User: The target is an O-methyltransferase family protein from the Terrabacteria group.

Target sequence: MDDLNKKYLIDLHQHQNSSIEVLREFAEVNEVPIVDRLTLDLIKQLIRMNNVKNILEIGTAIGYSSMQFASISDDIHVTTIERNETMIQYAKQNLATYHFENQVRIIEVML

Starting antibody Fv, numbered sequentially along each chain: VH: EVQLQQSGPVLVKPGASVKISCKASGYTFTKFAIHWVRQSNGKSLEWIGRIDAEIGETSYKHNFKDKASLTVDKSSSTAYMELHSLTSEDSAVYYCARGLLGYWGQGTTLTVSS VL: QAVVTQESALTTSPGETVTLTCRSSTGAIGLVNLANWVQEKPDHLFTGLIAGPSNRMPGVPARFSGSLIGDKAALTITGAQTEDEAIYFCALYINDEWVFGGGTKLTVL

Modelled complex:
Amino acid sequence: MDDLNKKYLIDLHQHQNSSIEVLREFAEVNEVPIVDRLTLDLIKQLIRMNNVKNILEIGTAIGYSSMQFASISDDIHVTTIERNETMIQYAKQNLATYHFENQVRIIEVML
Amino acid sequence: EVQLQQSGPVLVKPGASVKISCKASGYTFTKFAIHWVRQSNGKSLEWIGRIDAEIGETSYKHNFKDKASLTVDKSSSTAYMELHSLTSEDSAVYYCARGLLGYWGQGTTLTVSS
Amino acid sequence: QAVVTQESALTTSPGETVTLTCRSSTGAIGLVNLANWVQEKPDHLFTGLIAGPSNRMPGVPARFSGSLIGDKAALTITGAQTEDEAIYFCALYINDEWVFGGGTKLTVL
């Protein structure tokens, strides 16, 4: 792979991550619970080290961590559970916008 | 009380660089991004870029990518914007704002004059 | 490149309900555009009102509300007051950049 193609792929990857990161900014300002960066980085490393393919997450919120986990590899599948109707609406729109609908499935829990 | 205190007005010649500061207080500095925005001649606002105050990650509007450089100093709770290769078209009032544009600095007037 | 469009000016009276709108050239405004509303008062005094698209910033009076209506973002002032005379900007997150509208000058007579 030549240096120009490698640079192009790196730039694309960083752009995708930057797009999702605006959601962290939204969550901090609006006091939506999201995973802190150190915990997220640790979990992502554990996913990589153990070749994890299927993840169950309790608490979807706006979909930030679900998409962060799915972004590690195309063959990762996340099942995430949420009961808050407002959060579910945000998460569904985020999954569609960032193209994670094929990797992330939200289970809506009625209480 | 959340406050963003910016450095004072600057008069420079074309071709110069300038560094504008934005000192934050009243909240945990690393928790929120700092955005930079300019307003030319009292007209519309232009987003320049933002910096994550925890990790220093930046993103820029495309046309400002080579014009602006954003940094933070966590120990002083201060964000900085350096503007390069200034022209008279860069004369504007420059603002810092905390994440999702909720809290704004008082503005820094930059005048580029030959 | 995206263009964000607002009414250039609106006039209302104290006690009236007025709605300012924000439209994107790229299509319908959704939750992911994180519509923000910012107030500019004389002497370049900027205050954030709404942090996308409906969340009121702390200390902002309850008469201000943000919403998505049809394809647009909206700022509604229910019971406008004379001190609400200002310029109101919307800002949208579009293609990894923030784009401001041209601002709406609200006059309260």
């Amino acid at each position: 792979m030549d240096d120009l193609n490698k640079k192009y792929l790196i730039d694309l990857h960083q752009h995708q991550n930057s797009s999702i990161e605006v959601l962290r900014e939204f969550a901090e300002v609006n006091e939506v619970p999201i995973v802190d960066r150190l915990t997220l980085d640790l979990i992502k490393q554990l996913i990589r080290m153990n070749n994890v393919k299927n993840i169950l997450e309790i608490g979807t919120a706006i979909g930030y961590s679900s998409m962060q986990f799915a972004s590690i590899s195309d063959d990762i599948h996340v099942t995430t559970i949420e009961r808050n109707e407002t959060m579910i609406q945000y998460a569904k729109q985020n999954l569609a916008t960032y193209h994670f609908e094929n990797q992330v499935r939200i289970i809506e829990v009625m209480l | 009380e959340v406050q963003l205190q910016q450095s004072g007005p600057v008069l420079v010649k074309p071709g110069a660089s300038v560094k504008i500061s934005c000192k934050a207080s009243g909240y945990t500095f690393t928790k929120f991004a700092i955005h930079w925005v300019r307003q030319s001649n009292g007209k519309s606002l232009e987003w320049i870029g933002r910096i994550d105050a925890e990790i220093g990650e930046t993103s820029y509007k495309h046309n400002f990518k080579d014009k602006a450089s954003l940094t933070v100093d966590k120990s002083s709770s201060t964000a900085y914007m350096e503007l390069h290769s200034l022209t008279s078209e860069d004369s504007a009032v420059y603002y810092c704002a905390r994440g999702l544009l909720g809290y704004w600095g008082q503005g820094t007037t930059l005048t580029v004059s030959s | 490149q995206a263009v964000v469009t607002q009414e250039s000016a609106l006039t209302t009276s104290p006690g009236e309900t007025v709605t300012l709108t924000c439209r994107s050239s790229t299509g319908a405004i959704g939750l992911v555009n994180l519509a923000n509303w910012v107030q500019e008062k004389p002497d370049h005094l900027f205050t954030g009102l709404i942090a996308g698209p409906s969340n009121r910033m702390p200390g902002v009076p309850a008469r201000f509300s943000g919403s998505l209506i049809g394809d647009k973002a909206a700022l509604t002032i229910t019971g406008a007051q004379t001190e609400d005379e200002a310029i109101y900007f919307c800002a949208l997150y579009i293609n990894d950049e923030w784009v401001f509208g041209g601002g709406t000058k609200l006059t309260v007579l």

All structures and binding effects discussed here are computed predictions rather than measurements.

What happens with heavy-chain L100I and light-chain D96S?

Reply: The pair is predicted to weaken binding. In the starting design, heavy-chain L100 rests against target E25, F26 and V29, with a backbone hydrogen bond to E25, while light-chain D96 hydrogen-bonds to target S19. The variant cannot be placed reliably, so its contacts are unknown. The starting design remains the current lead.

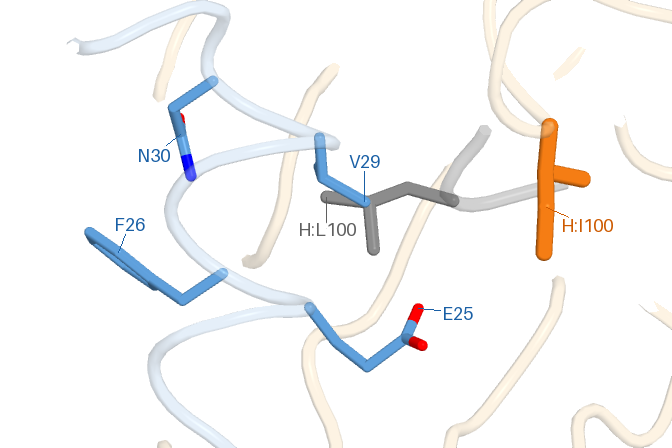
Heavy-chain L100I near target E25, F26 and V29, with the old side chain gray, the new one orange and target residues blue. In every panel, a dashed line is a polar contact in that particular model; the discussion ignores those that don't recur across predictions.

User: What about heavy-chain K31H with light-chain G30Y and D96L?

Reply: This variant is strongly disfavored by the calculation. Originally, heavy-chain K31 contacts target E28, and light-chain G30 grazes target Q93. Leucine at light-chain 96 cannot supply aspartate's side-chain hydrogen bond to target S19, but without a dependable model the cause stays open.

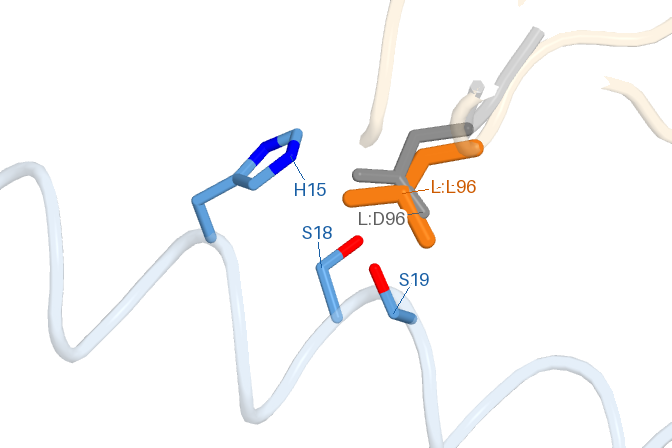
Light-chain D96L, overlaid on the earlier pose, near target H15, S18 and S19.

User: And heavy-chain F32M with D52G?

Reply: Binding is predicted to weaken. The changes remove an aromatic ring lying against target E28 and V29 and a carboxylate paired with target R37. Either loss could matter, though the new arrangement is uncertain.

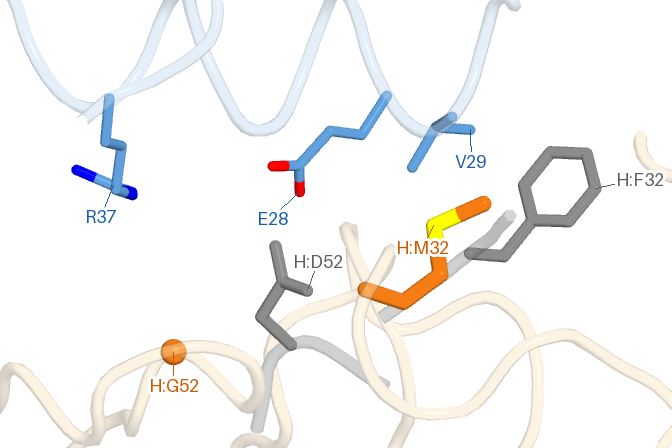
Heavy-chain F32M and D52G with target E28, V29 and R37.

User: What does light-chain L34F do alone?

Reply: Predicted binding is essentially unchanged, so the starting design stays. Phenylalanine keeps leucine's contacts with target V22 and F26 and also reaches L23. However, light-chain A51 loses its backbone hydrogen bond to target N30, perhaps offsetting the extra packing.

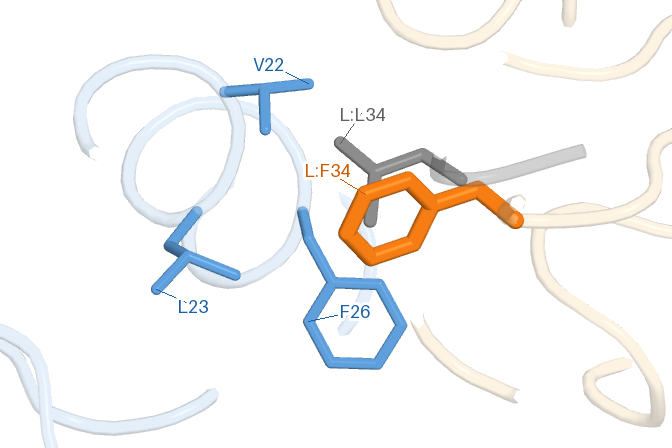
Light-chain L34F beside target V22, L23 and F26.

User: Suppose light-chain L34F comes with heavy-chain E57L.

Reply: That combination is predicted to bind more tightly and becomes the current lead. Heavy-chain E57 has no stable target contact, whereas leucine there lies against target Q14 and E21. Since light-chain L34F alone is neutral, the gain points to heavy-chain E57L, at least in this pairing. Leucine plausibly helps by adding packing and removing a negative charge near target E21.

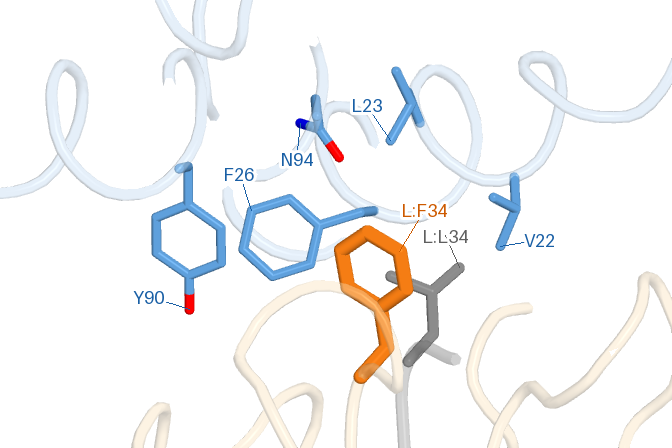
Light-chain L34F among target V22, L23, F26, Y90 and N94.

User: How do light-chain A35P, P53T and Y93F fare?

Reply: They are favored by the calculation, and all are carried forward. In the light chain, position 35 still has no lasting target contact, 53 still only brushes target Y90, and 93 stays against target V22. Light-chain W98 now also meets V22. Better nonpolar packing around that valine may explain the gain, but no single change can be credited.

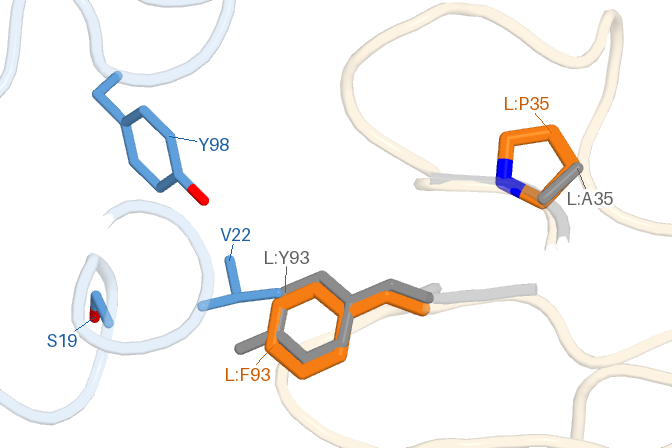
Light-chain Y93F and A35P with target S19, V22 and Y98.

User: What about heavy-chain E54Y and L100I with light-chain N55T?

Reply: These are predicted to weaken binding greatly. Heavy-chain Y54 touches target R37 and L38 but forfeits the salt bridge to R37. Heavy-chain I100 keeps leucine's packing partners but loses the backbone hydrogen bond to target E25. Light-chain T55 gains a hydrogen bond to target N30 as light-chain A51 loses its own, and heavy-chain I55 leaves target H13. The new contacts apparently cannot repay these losses.

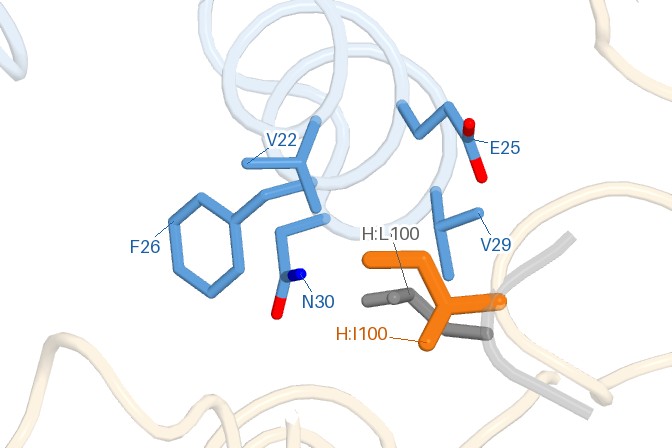
Heavy-chain L100I with target V22, E25, F26, V29 and N30.

User: And heavy-chain R50I with light-chain V32L?

Reply: The variant is predicted to bind far more weakly. Isoleucine cannot replace the salt bridge from heavy-chain R50 to target E25. Light-chain L32 keeps target N94 and T97 but loses Q93, which also loses its backbone hydrogen bond with light-chain L31. Heavy-chain K74 ends up near the like-charged target K6 as well, so the damage may have several sources.

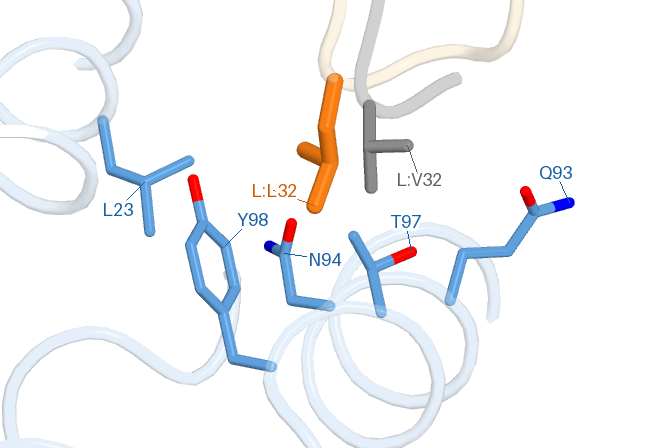
Light-chain V32L near target Q93, N94 and T97.

User: What does light-chain F93L do?

Reply: It is disfavored by the calculation. Leucine still touches target V22, but light-chain W98 no longer does, and heavy-chain R50 loses its packing against target E25. An aromatic ring here may help hold the surrounding interface in place.

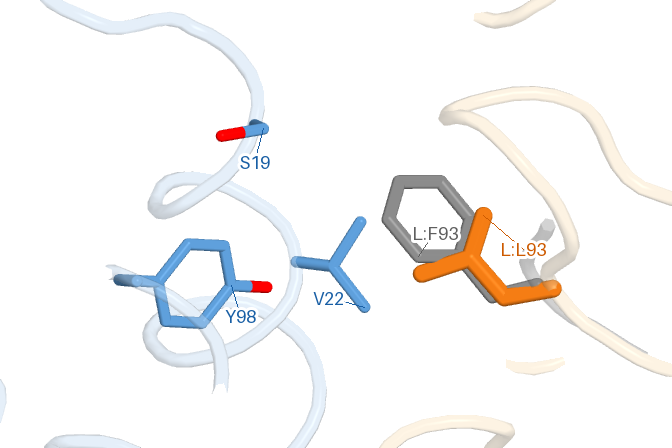
Light-chain F93L beside target S19, V22 and Y98.

User: How about heavy-chain I55D and G99L?

Reply: Much weaker binding is predicted, with no trustworthy placement of the antibody. In the current lead, heavy-chain I55 lies against target H13 and R37, and heavy-chain G99 skims target E25 and V29. Aspartate gives up nonpolar surface and leucine may crowd a small space, though both explanations are inferences.

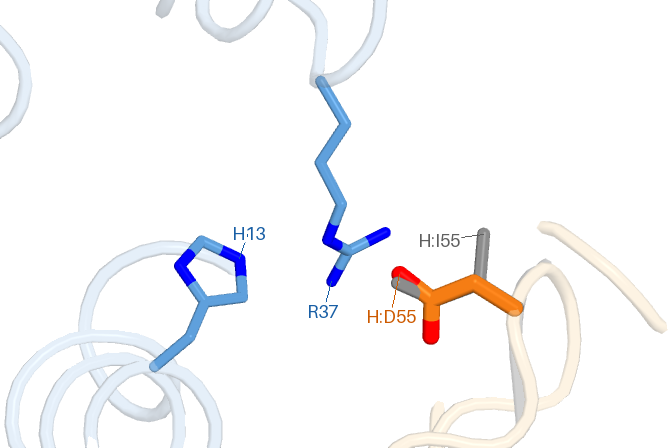
Heavy-chain I55D with target H13 and R37.

User: What follows from heavy-chain D52N and I55T plus light-chain G52E?

Reply: The calculation strongly disfavors them and settles on no clear pose. Heavy-chain D52N removes a charge paired with target R37, and I55T shrinks a side chain touching target H13 and R37. Light-chain G52E adds bulk and charge where glycine just reaches target F26 and Y90. Any of these could contribute.

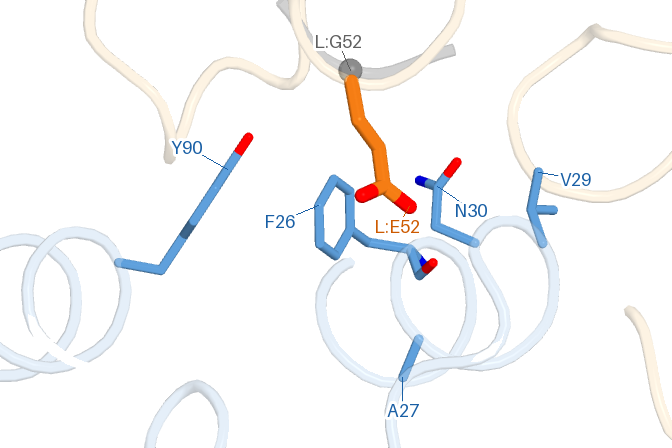
Light-chain G52E, overlaid on the earlier pose, near target F26, N30 and Y90.

User: And heavy-chain R50K and L57I with light-chain G30A?

Reply: This variant is predicted to bind more weakly. Heavy-chain K50 stays positive yet loses the salt bridge to target E25, suggesting that arginine's reach and shape matter. Heavy-chain I57 contacts target H13 and Q14 instead of Q14 and E21, while light-chain A30, like glycine, hardly meets target Q93.

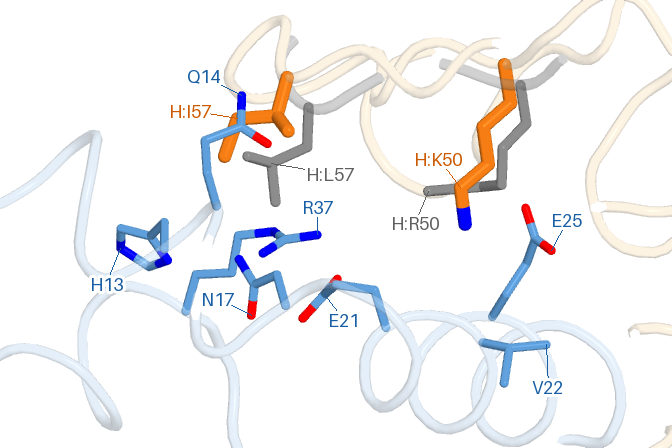
Heavy-chain L57I and R50K with target H13, Q14, E21 and E25.

User: What about heavy-chain E54L with L100H?

Reply: The pair is predicted to weaken binding sharply. Leucine cannot form the salt bridge of heavy-chain E54 to target R37, and histidine puts a polar ring where heavy-chain L100 meets target E25, F26 and V29. Both are plausible costs, but the variant's pose is unresolved.

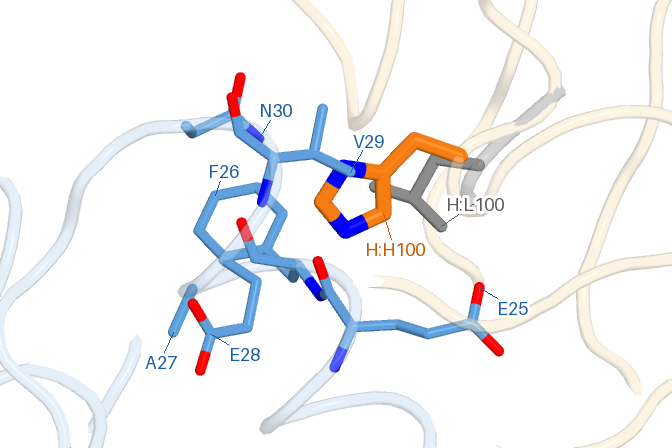
Heavy-chain L100H, overlaid on the earlier pose, near target E25, F26 and V29.

User: What does light-chain V32P do?

Reply: It is predicted to strengthen binding and joins the current lead. Proline retains valine's contacts with target Q93 and T97 but drops N94, so contacts do not explain the gain. Its ring restricts the backbone and might steady the loop in a suitable shape.

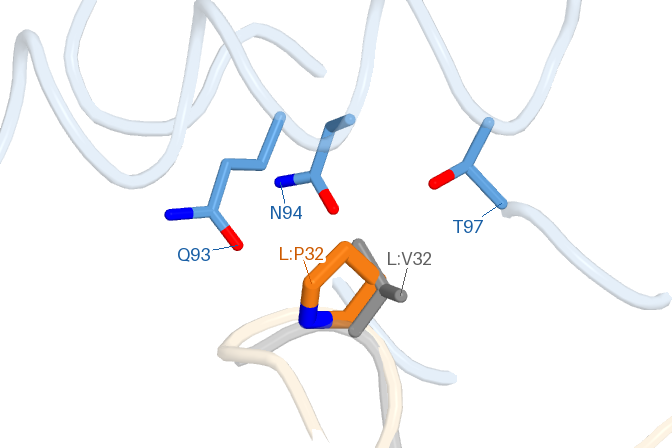
Light-chain V32P beside target Q93, N94 and T97.

User: How do heavy-chain D52E and G99D fare?

Reply: They are strongly disfavored by the calculation. Heavy-chain E52 preserves the salt bridge to target R37, but heavy-chain D99, while touching target V29, brings a negative charge close to target E25. Repulsion is a likely contributor, and packing elsewhere against target V29, Q89 and Y90 is also reduced.

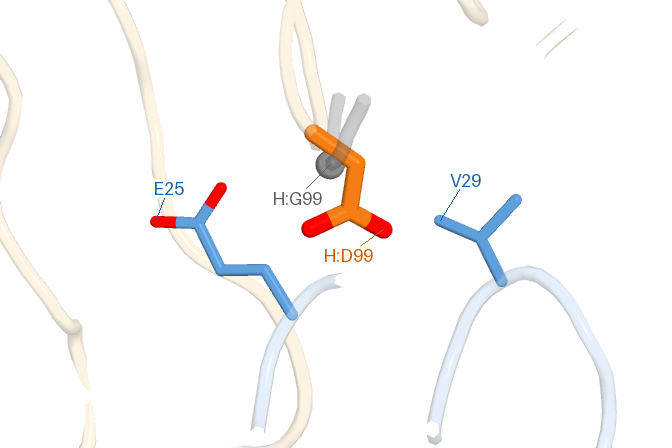
Heavy-chain G99D with target E25 and V29.

User: And heavy-chain A33G with light-chain P32V and T53A?

Reply: Binding is predicted to be far weaker. Heavy-chain G33 and light-chain A53 lose faint contacts with target E25 and Y90, respectively, and light-chain V32 touches target N94 in place of Q93. Other packing against target Q89 and Y90 disappears, as does the bond from light-chain A51 to target N30. New hydrogen bonds to target N30 and S19 apparently do not compensate.

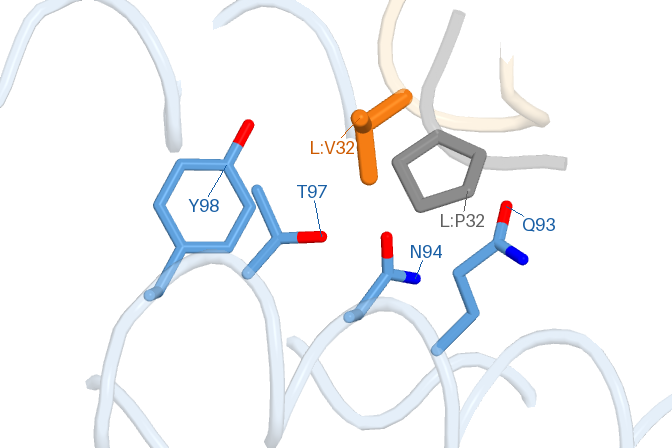
Light-chain P32V near target Q93, N94, T97 and Y98.

User: What about light-chain P32V and F93Y?

Reply: Restoring these starting residues is predicted to weaken binding. Valine regains target N94, tyrosine keeps target V22 but loses S19, and heavy-chain E54 loses packing against target R37. This fits the earlier preference for proline, leaving the cost of tyrosine's hydroxyl uncertain.

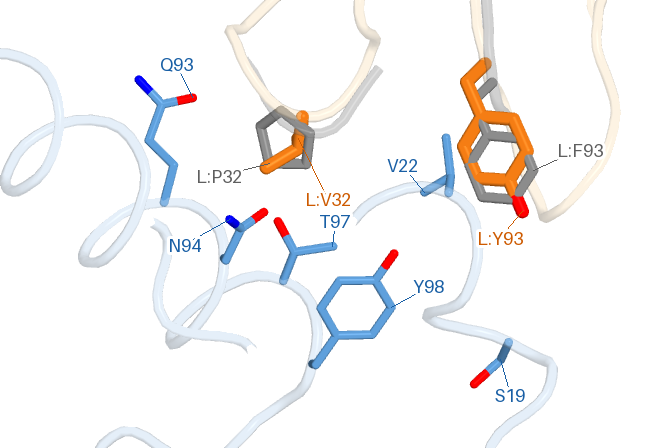
Light-chain P32V and F93Y with target S19, V22, Q93, N94 and T97.

User: And heavy-chain G99A with light-chain G30T?

Reply: This variant is predicted to bind more tightly and becomes the current lead. Alanine settles against target E25, which glycine only skims. Light-chain T30 still just grazes target Q93, while light-chain P32 gains target N94. A methyl group may fill the space at heavy-chain 99 without leucine's bulk or aspartate's charge, although neither change is isolated.

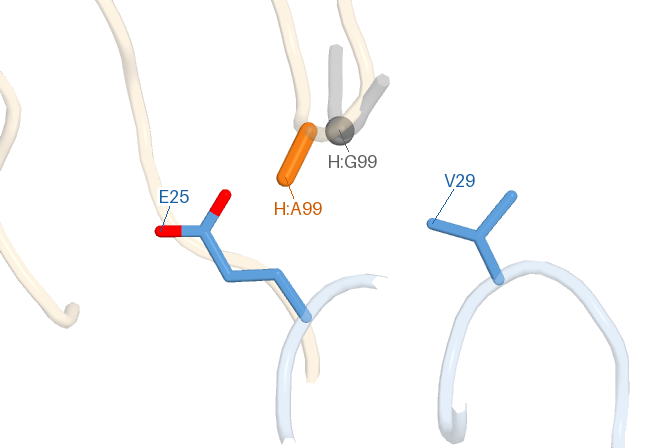
Heavy-chain G99A beside target E25 and V29.

User: Which design is best overall?

Reply: That latest lead, which has a confidently modelled interface and is predicted to bind far more tightly than the start. It carries heavy-chain E57L and G99A with light-chain G30T, V32P, L34F, A35P, P53T and Y93F.

Final sequence: VH: EVQLQQSGPVLVKPGASVKISCKASGYTFTKFAIHWVRQSNGKSLEWIGRIDAEIGLTSYKHNFKDKASLTVDKSSSTAYMELHSLTSEDSAVYYCARALLGYWGQGTTLTVSS VL: QAVVTQESALTTSPGETVTLTCRSSTGAITLPNFPNWVQEKPDHLFTGLIAGTSNRMPGVPARFSGSLIGDKAALTITGAQTEDEAIYFCALFINDEWVFGGGTKLTVL

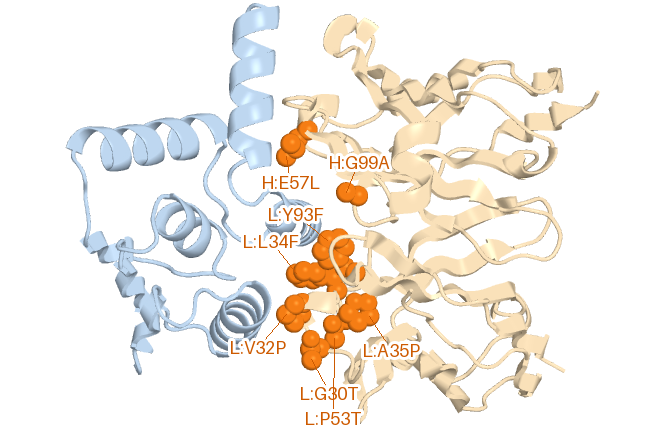
The final complex, with the target pale blue, the binder pale orange and side chains that differ from the start as orange spheres.

User: What does this target want from a binder?

Reply: The predictions favor matched charges surrounded by close packing. Target E25 takes a salt bridge from heavy-chain R50 and a hydrogen bond from heavy-chain H35, with a small, neutral alanine at heavy-chain 99. Target R37 pairs with acidic heavy-chain D52 and E54, flanked by nonpolar I55.

Leucine suits heavy-chain 57, near target Q14 and E21, and heavy-chain 100, against target F26 and V29. Aromatic light-chain F34, F93 and W98 gather around target V22, while light-chain L31 and P32 cover the helix bearing target Q93.

The calculations disfavor variants that remove those salt bridges, put bulk or negative charge at heavy-chain 99, or lose the ring at light-chain 93. Variants replacing heavy-chain L100 or light-chain D96 also fare poorly, though, like most of these preferences, that rests on changes made in combination.